# Fitting a nanobody to a LuxR-related regulator

The nanobody covers a mostly helical surface, where hydrophobic side chains lie among charged ones, on a LuxR C-terminal-related transcriptional regulator from Bacillaceae. Every structure and binding outcome here is a model's prediction, not a laboratory measurement.

Target sequence: MKTFHDIENALRDYNWMVKEIQRLREELGIVNVSMTAKYGIESTLPKGNGTSNPVENEVISRERKQKTLNKFEKKVKFIEEHSVCIEDDRELTVLNCMLDGMSIVSISQHMGFSERKVYSIKDEIVNKMKKNAGNAEFAGIAG

Starting nanobody: QVQLQESGGGLVQAGGSLRLSCAASGNIRIFFELGWYRQAPGKEREFVAAITSDGSTNYADSVKGRFTISRDNAKNTVYLQMNSLKPEDTAVYYCASGLVDYWGQGTQVTVSS

Computed backbone of the complex, before any changes:
């Protein structure tokens, strides 16, 4: 999540990812209507590969869902952590529209800007987020 | 850095209502998950309610049916509507984010009998 392209894709995918996070949380909870101990057991160890045991297949499937959930939560966390640097009113409006899943065309109509102007504002948002993420890495290395 | 600011606390009689507000110093829309915790004197901080950016809500059993969390992205605010208040609800109430660990400074709610 460190290139301009990675950040741009994460913003475009945000609306879909938050819905998928919620769906995955529900599926993991539905299968584990039982207790917290089952969560720990099923999230830690697949036993084998290629077996037709229904319990082991469920463990493997849940592990894949948990891995996917962790991946999406990391991307959403990145957006939360690094989009806080966006303070300009027009950039905030474009950002919020993107997080709502709006297309560039829809944003341009909403704001009364050309599509080219909306793309330029989006590029500035992504550049600011990239700088913010780079500064956080530098500060972590120094400390 | 983002600051979360709670407001709306105060003194209320049992059976009364209060509405707490939480505003972010920045854009609340960026937070996937926001919620409320509370801490009574001499007790551990406990979960009260949470809301996600897609509108899904969760409540502690002790407040279900009495409290309602809501989110107004246009006003950049999360609310906790607290009805049928009991003395047991007396606590400092904190607004917090779920994924990135941002916390407000808290607002006091005191419910007298």
């Amino acid at each position: 999540m460190k290139t301009f392209h990675d950040i741009e894709n994460a913003l475009r995918d945000y609306n879909w990812m938050v819905k998928e996070i919620q769906r995955l949380r529900e599926e993991l909870g539905i299968v584990n209507v039982s207790m917290t101990a089952k969560y720990g057991i099923e999230s830690t160890l697949p036993k084998g590969n290629g077996t037709s045991n229904p319990v082991e297949n469920e463990v493997i499937s849940r592990e894949r869902k948990q891995k996917t959930l962790n991946k999406f939560e990391k991307k959403v966390k990145f957006i939360e952590e690094h989009s806080v640097c966006i303070e300009d009113d027009r950039e905030l409006t474009v950002l919020n529209c993107m997080l709502d899943g709006m297309s560039i065309v829809s944003i341009s109509q909403h704001m009364g800007f050309s599509e080219r102007k909306v793309y330029s504002i989006k590029d500035e948002i992504v550049n600011k987020m990239k700088k913010n993420a780079g500064n956080a890495e530098f500060a972590g290395i120094a400390g | 850095q983002v600051q979360l600011q709670e407001s709306g606390g105060g003194l209320v009689q049992a059976g009364g209502s209060l509405r707490l507000s939480c505003a972010a110093s920045g854009n609340i829309r960026i937070f996937f998950e926001l919620g409320w915790y509370r801490q009574a004197p001499g007790k551990e901080r406990e979960f009260v309610a949470a809301i996600t950016s897609d509108g899904s809500t969760n409540y502690a059993d002790s407040v279900k049916g009495r409290f309602t969390i809501s989110r107004d992205n246009a006003k950049n605010t999360v609310y906790l509507q607290m009805n049928s208040l009991k003395p047991e609800d007396t606590a400092v109430y904190y607004c917090a984010s779920g994924l990135v660990d941002y916390w407000g400074q808290g607002t006091q709610v005191t419910v007298s009998s």

Residues are numbered sequentially along each chain. The nanobody initially engages mainly through two binding loops, CDR1 and CDR3. All replacements are in the binder. Each variant is built from the parent sequence, the best design so far, and succeeds it only by scoring above it.

## R29E and V100L

Q: What follows from R29E in CDR1 with V100L in CDR3?

A: Predicted affinity is far lower, with no reliable docking. Binder R29 forms a salt bridge with target D100, which glutamate would probably repel. Leucine might also crowd valine's site at target K77, E80 and E81.

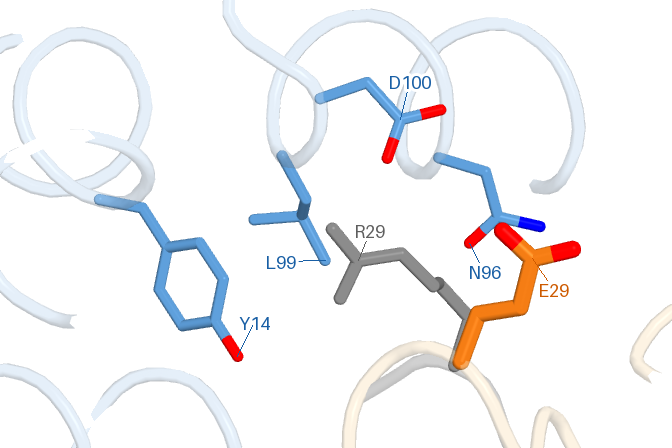
R29E near target N96, L99 and D100, with the old side chain gray, the new orange and target residues blue. Dashes in these pictures mark polar contacts in a single prediction; the description keeps to bonds found in a majority of the models.

## I30F and E33D

Q: How does CDR1 take I30F with E33D?

A: The pair is predicted to impair binding, and placement becomes uncertain. Phenylalanine may overfill isoleucine's place at target E80 and V84, or the shorter aspartate may lose the salt bridge to target R25.

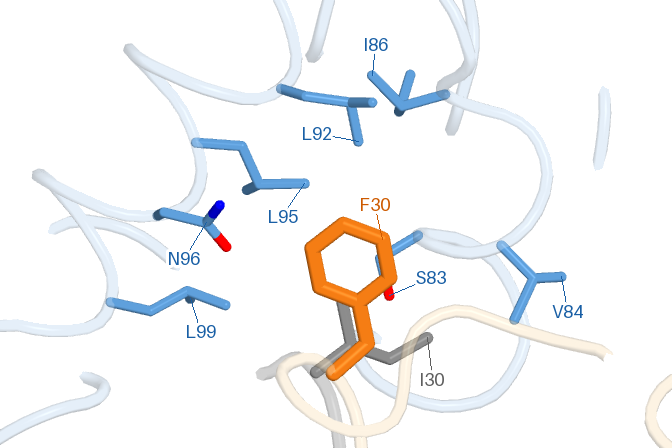
I30F beside target S83, V84 and L92.

## E33S and Y102D

Q: What about E33S in CDR1 with Y102D in CDR3?

A: The variant scores far below the parent sequence and finds no convincing position. Serine cannot keep the salt bridge to target R25, while aspartate puts negative charge where tyrosine grazes target E81. Either could matter.

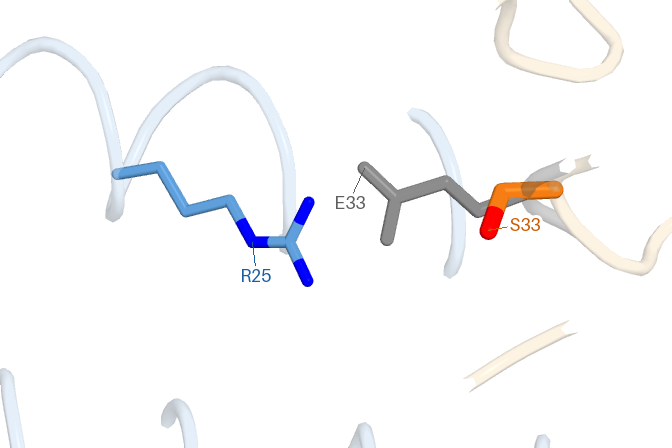
E33S, overlaid on the parent's pose, beside target R25.

## Y102I

Q: What does Y102I do in CDR3?

A: Predicted affinity is essentially unchanged. Tyrosine only brushes target E81 and V84, and isoleucine makes no lasting contact, suggesting that the ring contributes little.

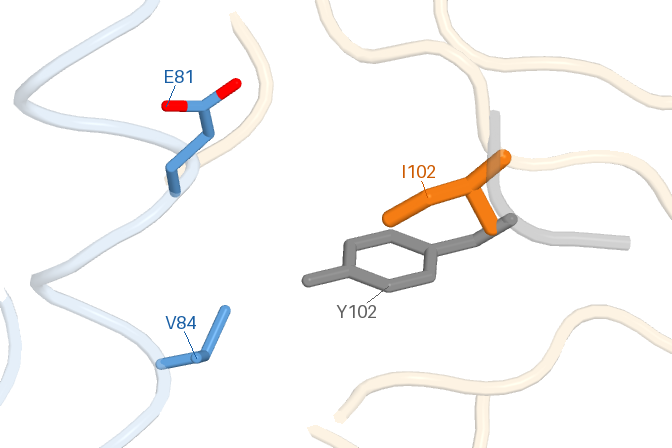
Y102I near target E81 and V84.

## I30W

Q: How does I30W fare in CDR1?

A: It is less likely to bind, by the model, and has no dependable placement. Isoleucine rests against target E80 and V84. Both aromatic variants at this position lose ground, suggesting limited room.

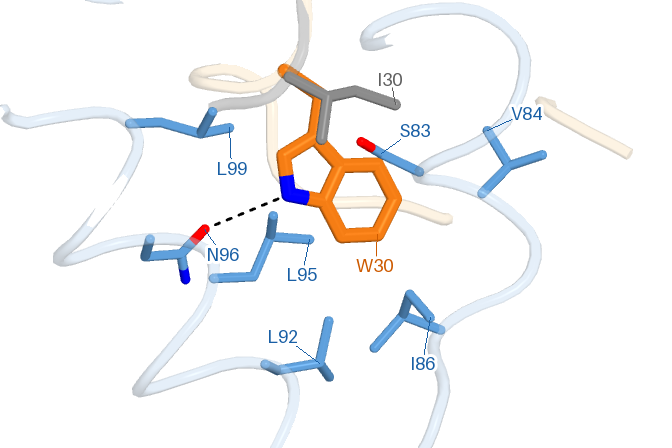
I30W beside target S83, V84 and L92.

## I28L and G98I

Q: What comes of I28L in CDR1 with G98I in CDR3?

A: The modelled interface improves, and this becomes the parent sequence. Binder I98 lightly touches target V33, which glycine does not, while position 28 has no persistent contact before or after. These contacts hardly explain the gain.

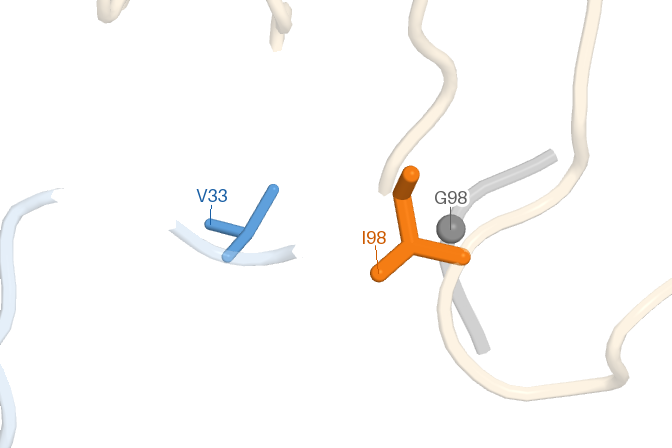
G98I near target V33.

## L99K

Q: What happens with L99K in CDR3?

A: Predicted affinity is far lower, and docking becomes unreliable. The leucine lies against target E73, V76 and K77. Lysine probably pays for burying its charge, and target K77 may repel it.

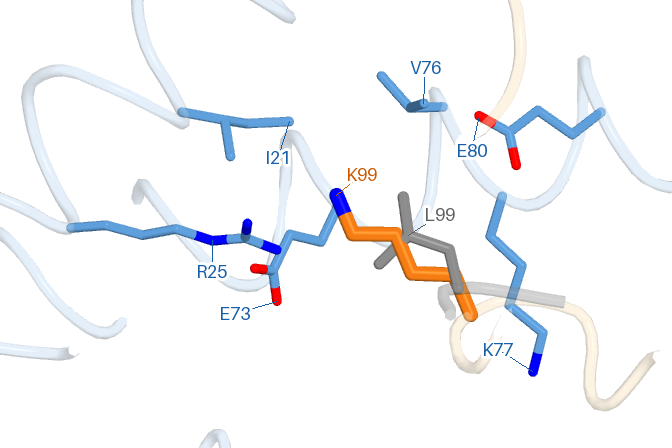
L99K, overlaid on the parent's pose, near target E73, V76 and K77.

## N27L and F31T

Q: How does CDR1 respond to N27L with F31T?

A: The modelled interface deteriorates. Leucine loses asparagine's hydrogen bond to target N96 and only skims target L92. Threonine retains little of phenylalanine's packing against target E80 and V84, and binder F47 leaves target V33.

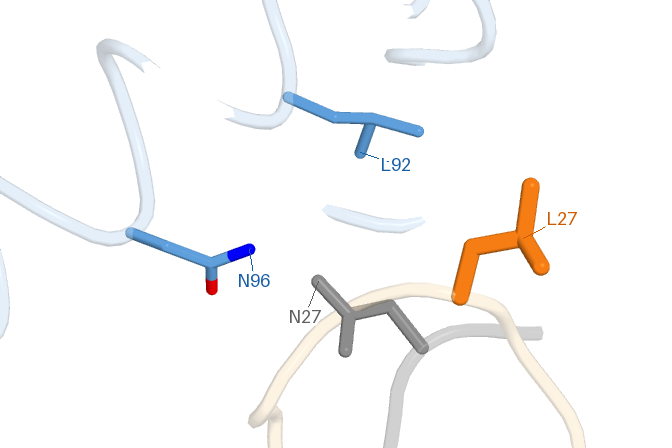
N27L beside target L92 and N96.

## L34M and L99F

Q: What do L34M in CDR1 and L99F in CDR3 bring?

A: They are predicted to improve binding, and both carry forward. Binder F99 keeps leucine's partners and adds a backbone hydrogen bond to target K77, while position 34 has no regular contact either way. The nanobody moves, losing contacts that include its N27 bond to target N96. Neither replacement can be credited alone.

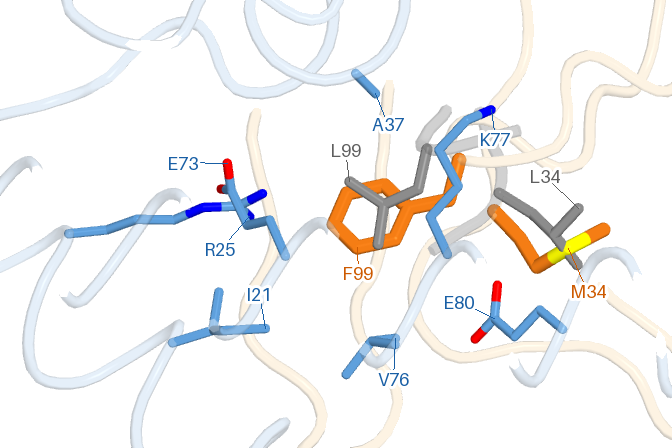
L99F and L34M with target I21, E73, V76 and K77.

## D101G

Q: What is the effect of D101G in CDR3?

A: It scores about level with the parent sequence, which stays. Aspartate has no consistent partner and glycine merely grazes target M35, so the charge appears dispensable.

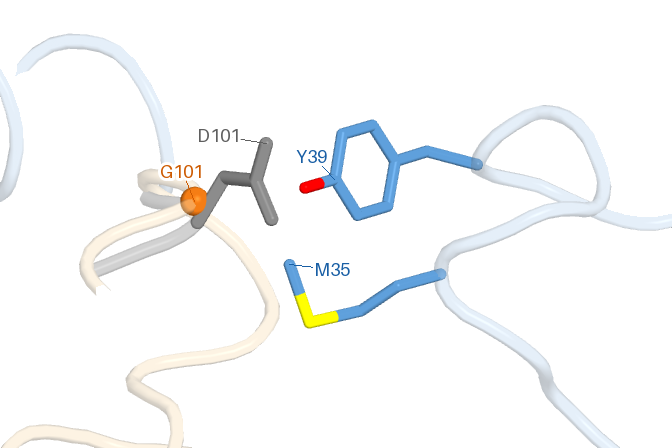
D101G near target M35 and Y39.

## F32N and V100P

Q: How do F32N in CDR1 and V100P in CDR3 fare?

A: The variant is far less likely to bind, by the model, which cannot place it reliably. Asparagine removes a ring lying against target V18 and I21, and proline may distort the loop where valine meets target E80 and E81.

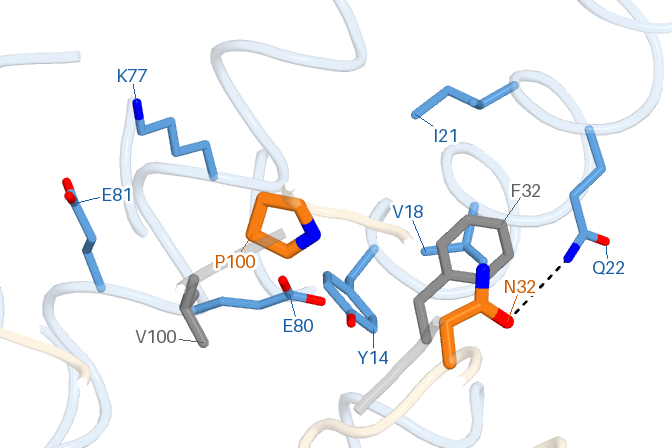
F32N and V100P with target V18, I21, E80 and E81.

## R29V

Q: What does R29V do in CDR1?

A: Predicted affinity is far higher, making this the parent sequence. Arginine's salt bridge to target D100 and packing against target N96 and L99 disappear, and valine has no stable partner. The nanobody resettles, however: binder L28 meets target L95, and binder F31 lies against target Y14 and forms a backbone hydrogen bond to it.

Both now also cover target N96 and L99, suggesting that arginine occupies a patch better filled by hydrophobic neighbours. R29E also removes arginine, but adds negative charge and is paired with V100L in an earlier parent.

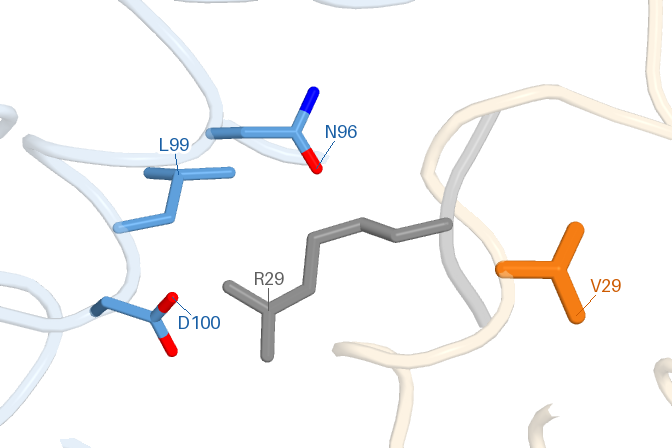
R29V near target N96, L99 and D100.

## F32Y

Q: What follows from adding a hydroxyl to CDR1 with F32Y?

A: It is predicted to impair binding. Phenylalanine rests against target E80, whereas tyrosine reaches target V18 and Q22 and makes a backbone hydrogen bond to E80. The nanobody shifts, losing its L28 contact with target L95 and its F31 bond to target Y14, which probably outweighs the gains.

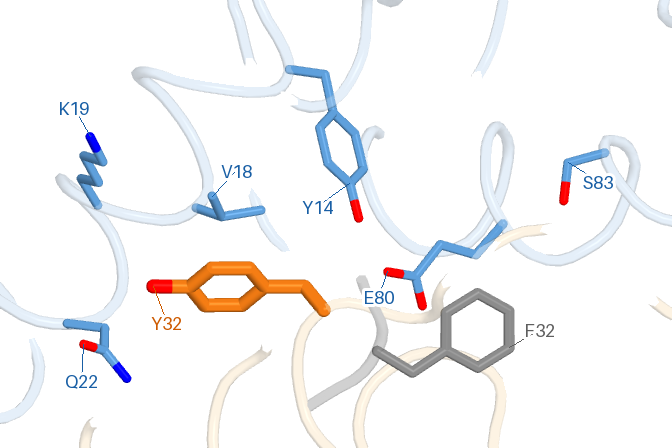
F32Y among target V18, Q22 and E80.

## F99L and V100A

Q: How does CDR3 take F99L with V100A?

A: Predicted affinity holds steady, and the parent sequence stays. Leucine loses target I21 and M35 but keeps E73, V76 and K77. Alanine loses target E81 but gains a backbone hydrogen bond to target K38. New bonds from binder D101 and Y102 may also compensate.

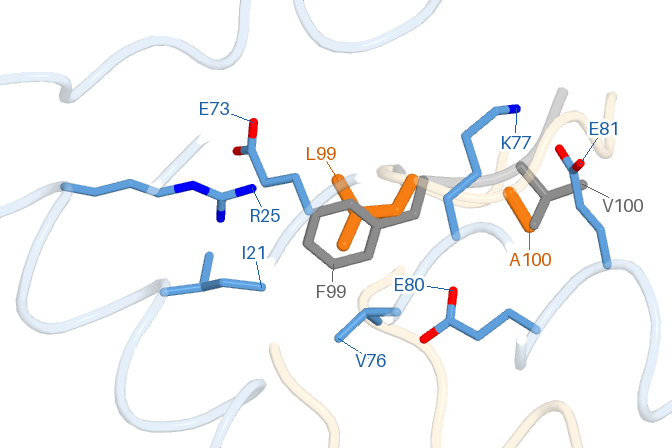
F99L and V100A with target V76, K77, E80 and E81.

## N58T and F99H

Q: What about N58T in CDR2 with F99H in CDR3?

A: The variant is about as likely to bind, by the model, and is not kept. Threonine preserves the contact with target V33. Histidine, a usually neutral ring, retains target I21, V76 and K77, trading M35 and E73 for E80.

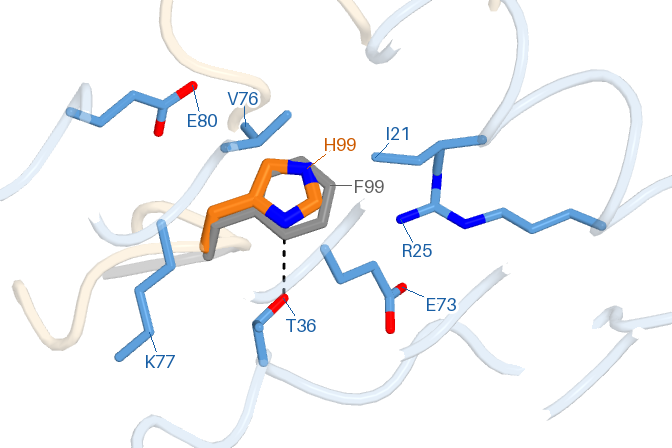
F99H among target I21, V76, K77 and E80.

## F32Y and F99Y

Q: What comes of F32Y in CDR1 with F99Y in CDR3?

A: The variant scores below the parent sequence. Binder Y99 trades target M35 and K77 for E80. Binder Y32 again reaches target V18 and Q22 as CDR1 loses contacts with target L92, L95 and Y14, so F32Y could explain the decline alone.

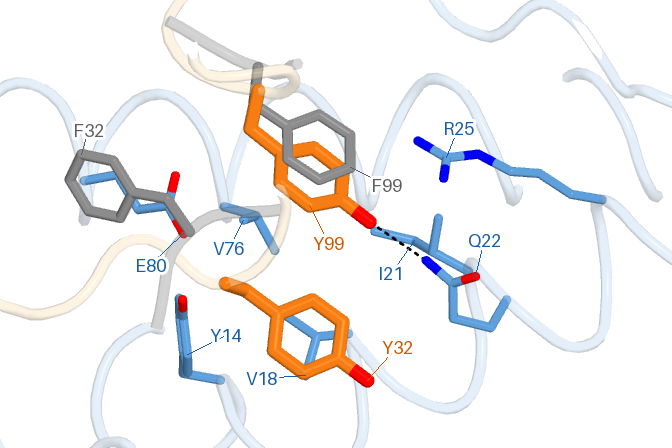
F99Y and F32Y with target V18, Q22, V76 and E80.

## L28I and F32Y

Q: How does CDR1 respond to L28I with F32Y?

A: The modelled interface deteriorates. Leucine spans target S83, L95, N96 and L99, whereas isoleucine meets only target L92. Binder Y32 repeats its contacts, and binder F31 leaves target Y14 and N96. With F32Y present, isoleucine's own effect is unclear.

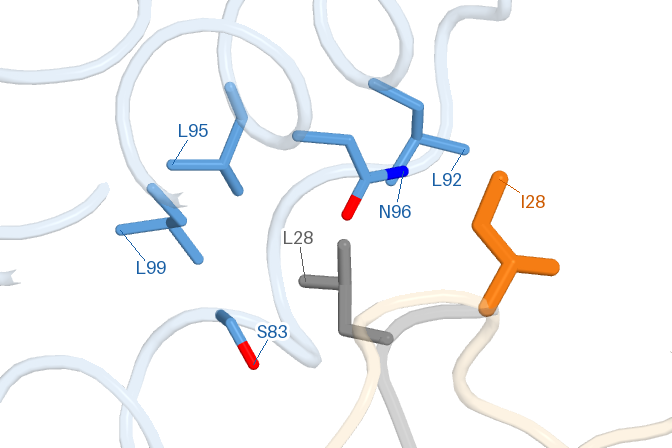
L28I among target L92, L95, N96 and L99.

## F31V and N58K

Q: What happens with F31V in CDR1 and N58K in CDR2?

A: Predicted affinity is far lower. Valine only skims target Y14, N96, L99 and D100, which phenylalanine covers closely. Lysine exchanges packing against target V33 for glancing contacts nearby. Both losses may contribute.

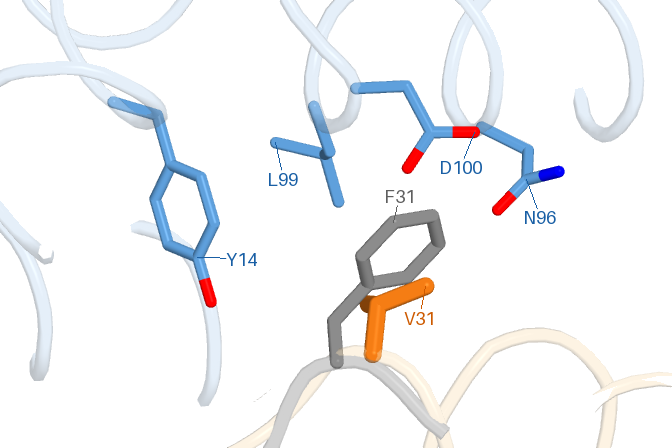
F31V beside target Y14, N96, L99 and D100.

## I28L, R29V, L34M, G98I and L99F together

The best design carries these replacements and scores far above the start, with a confidently predicted interface.

Final nanobody: QVQLQESGGGLVQAGGSLRLSCAASGNLVIFFEMGWYRQAPGKEREFVAAITSDGSTNYADSVKGRFTISRDNAKNTVYLQMNSLKPEDTAVYYCASIFVDYWGQGTQVTVSS

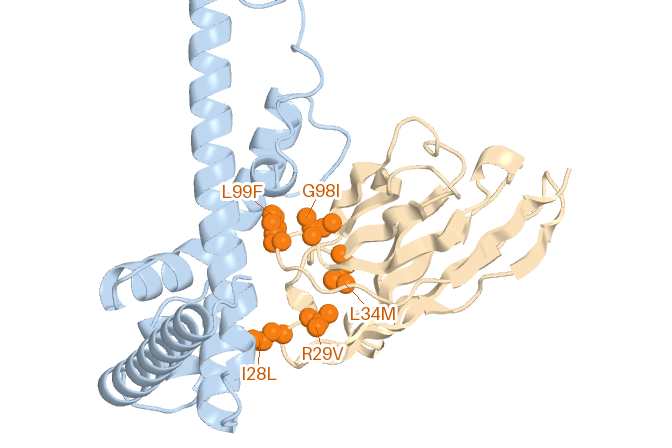
The final complex, with the target pale blue, the binder pale orange and side chains differing from the start as orange spheres.

## What this target wants from a binder

The predictions favor hydrophobic CDR1 side chains, leucine at 28 and phenylalanine at 31, over the patch formed by target Y14, L95, N96 and L99. They prefer valine at binder position 29, even at the cost of a salt bridge, and phenylalanine over tyrosine at 32.

In CDR3, they favor an uncharged residue at 99 against target V76 and K77: phenylalanine serves, and variants with leucine or histidine score similarly. Valine at binder position 100 meets target E80 and E81, with alanine tolerated alongside F99L. The best design also pairs binder E33 with target R25, and gathers binder Y37, F47, N58 and I98 around target V33 in a loop.

The predictions disfavor lysine at binder position 99 and tryptophan at 30. Paired replacements suggest, less certainly, avoiding glutamate at 29, proline at 100, and shorter side chains at 31, 32 or 33.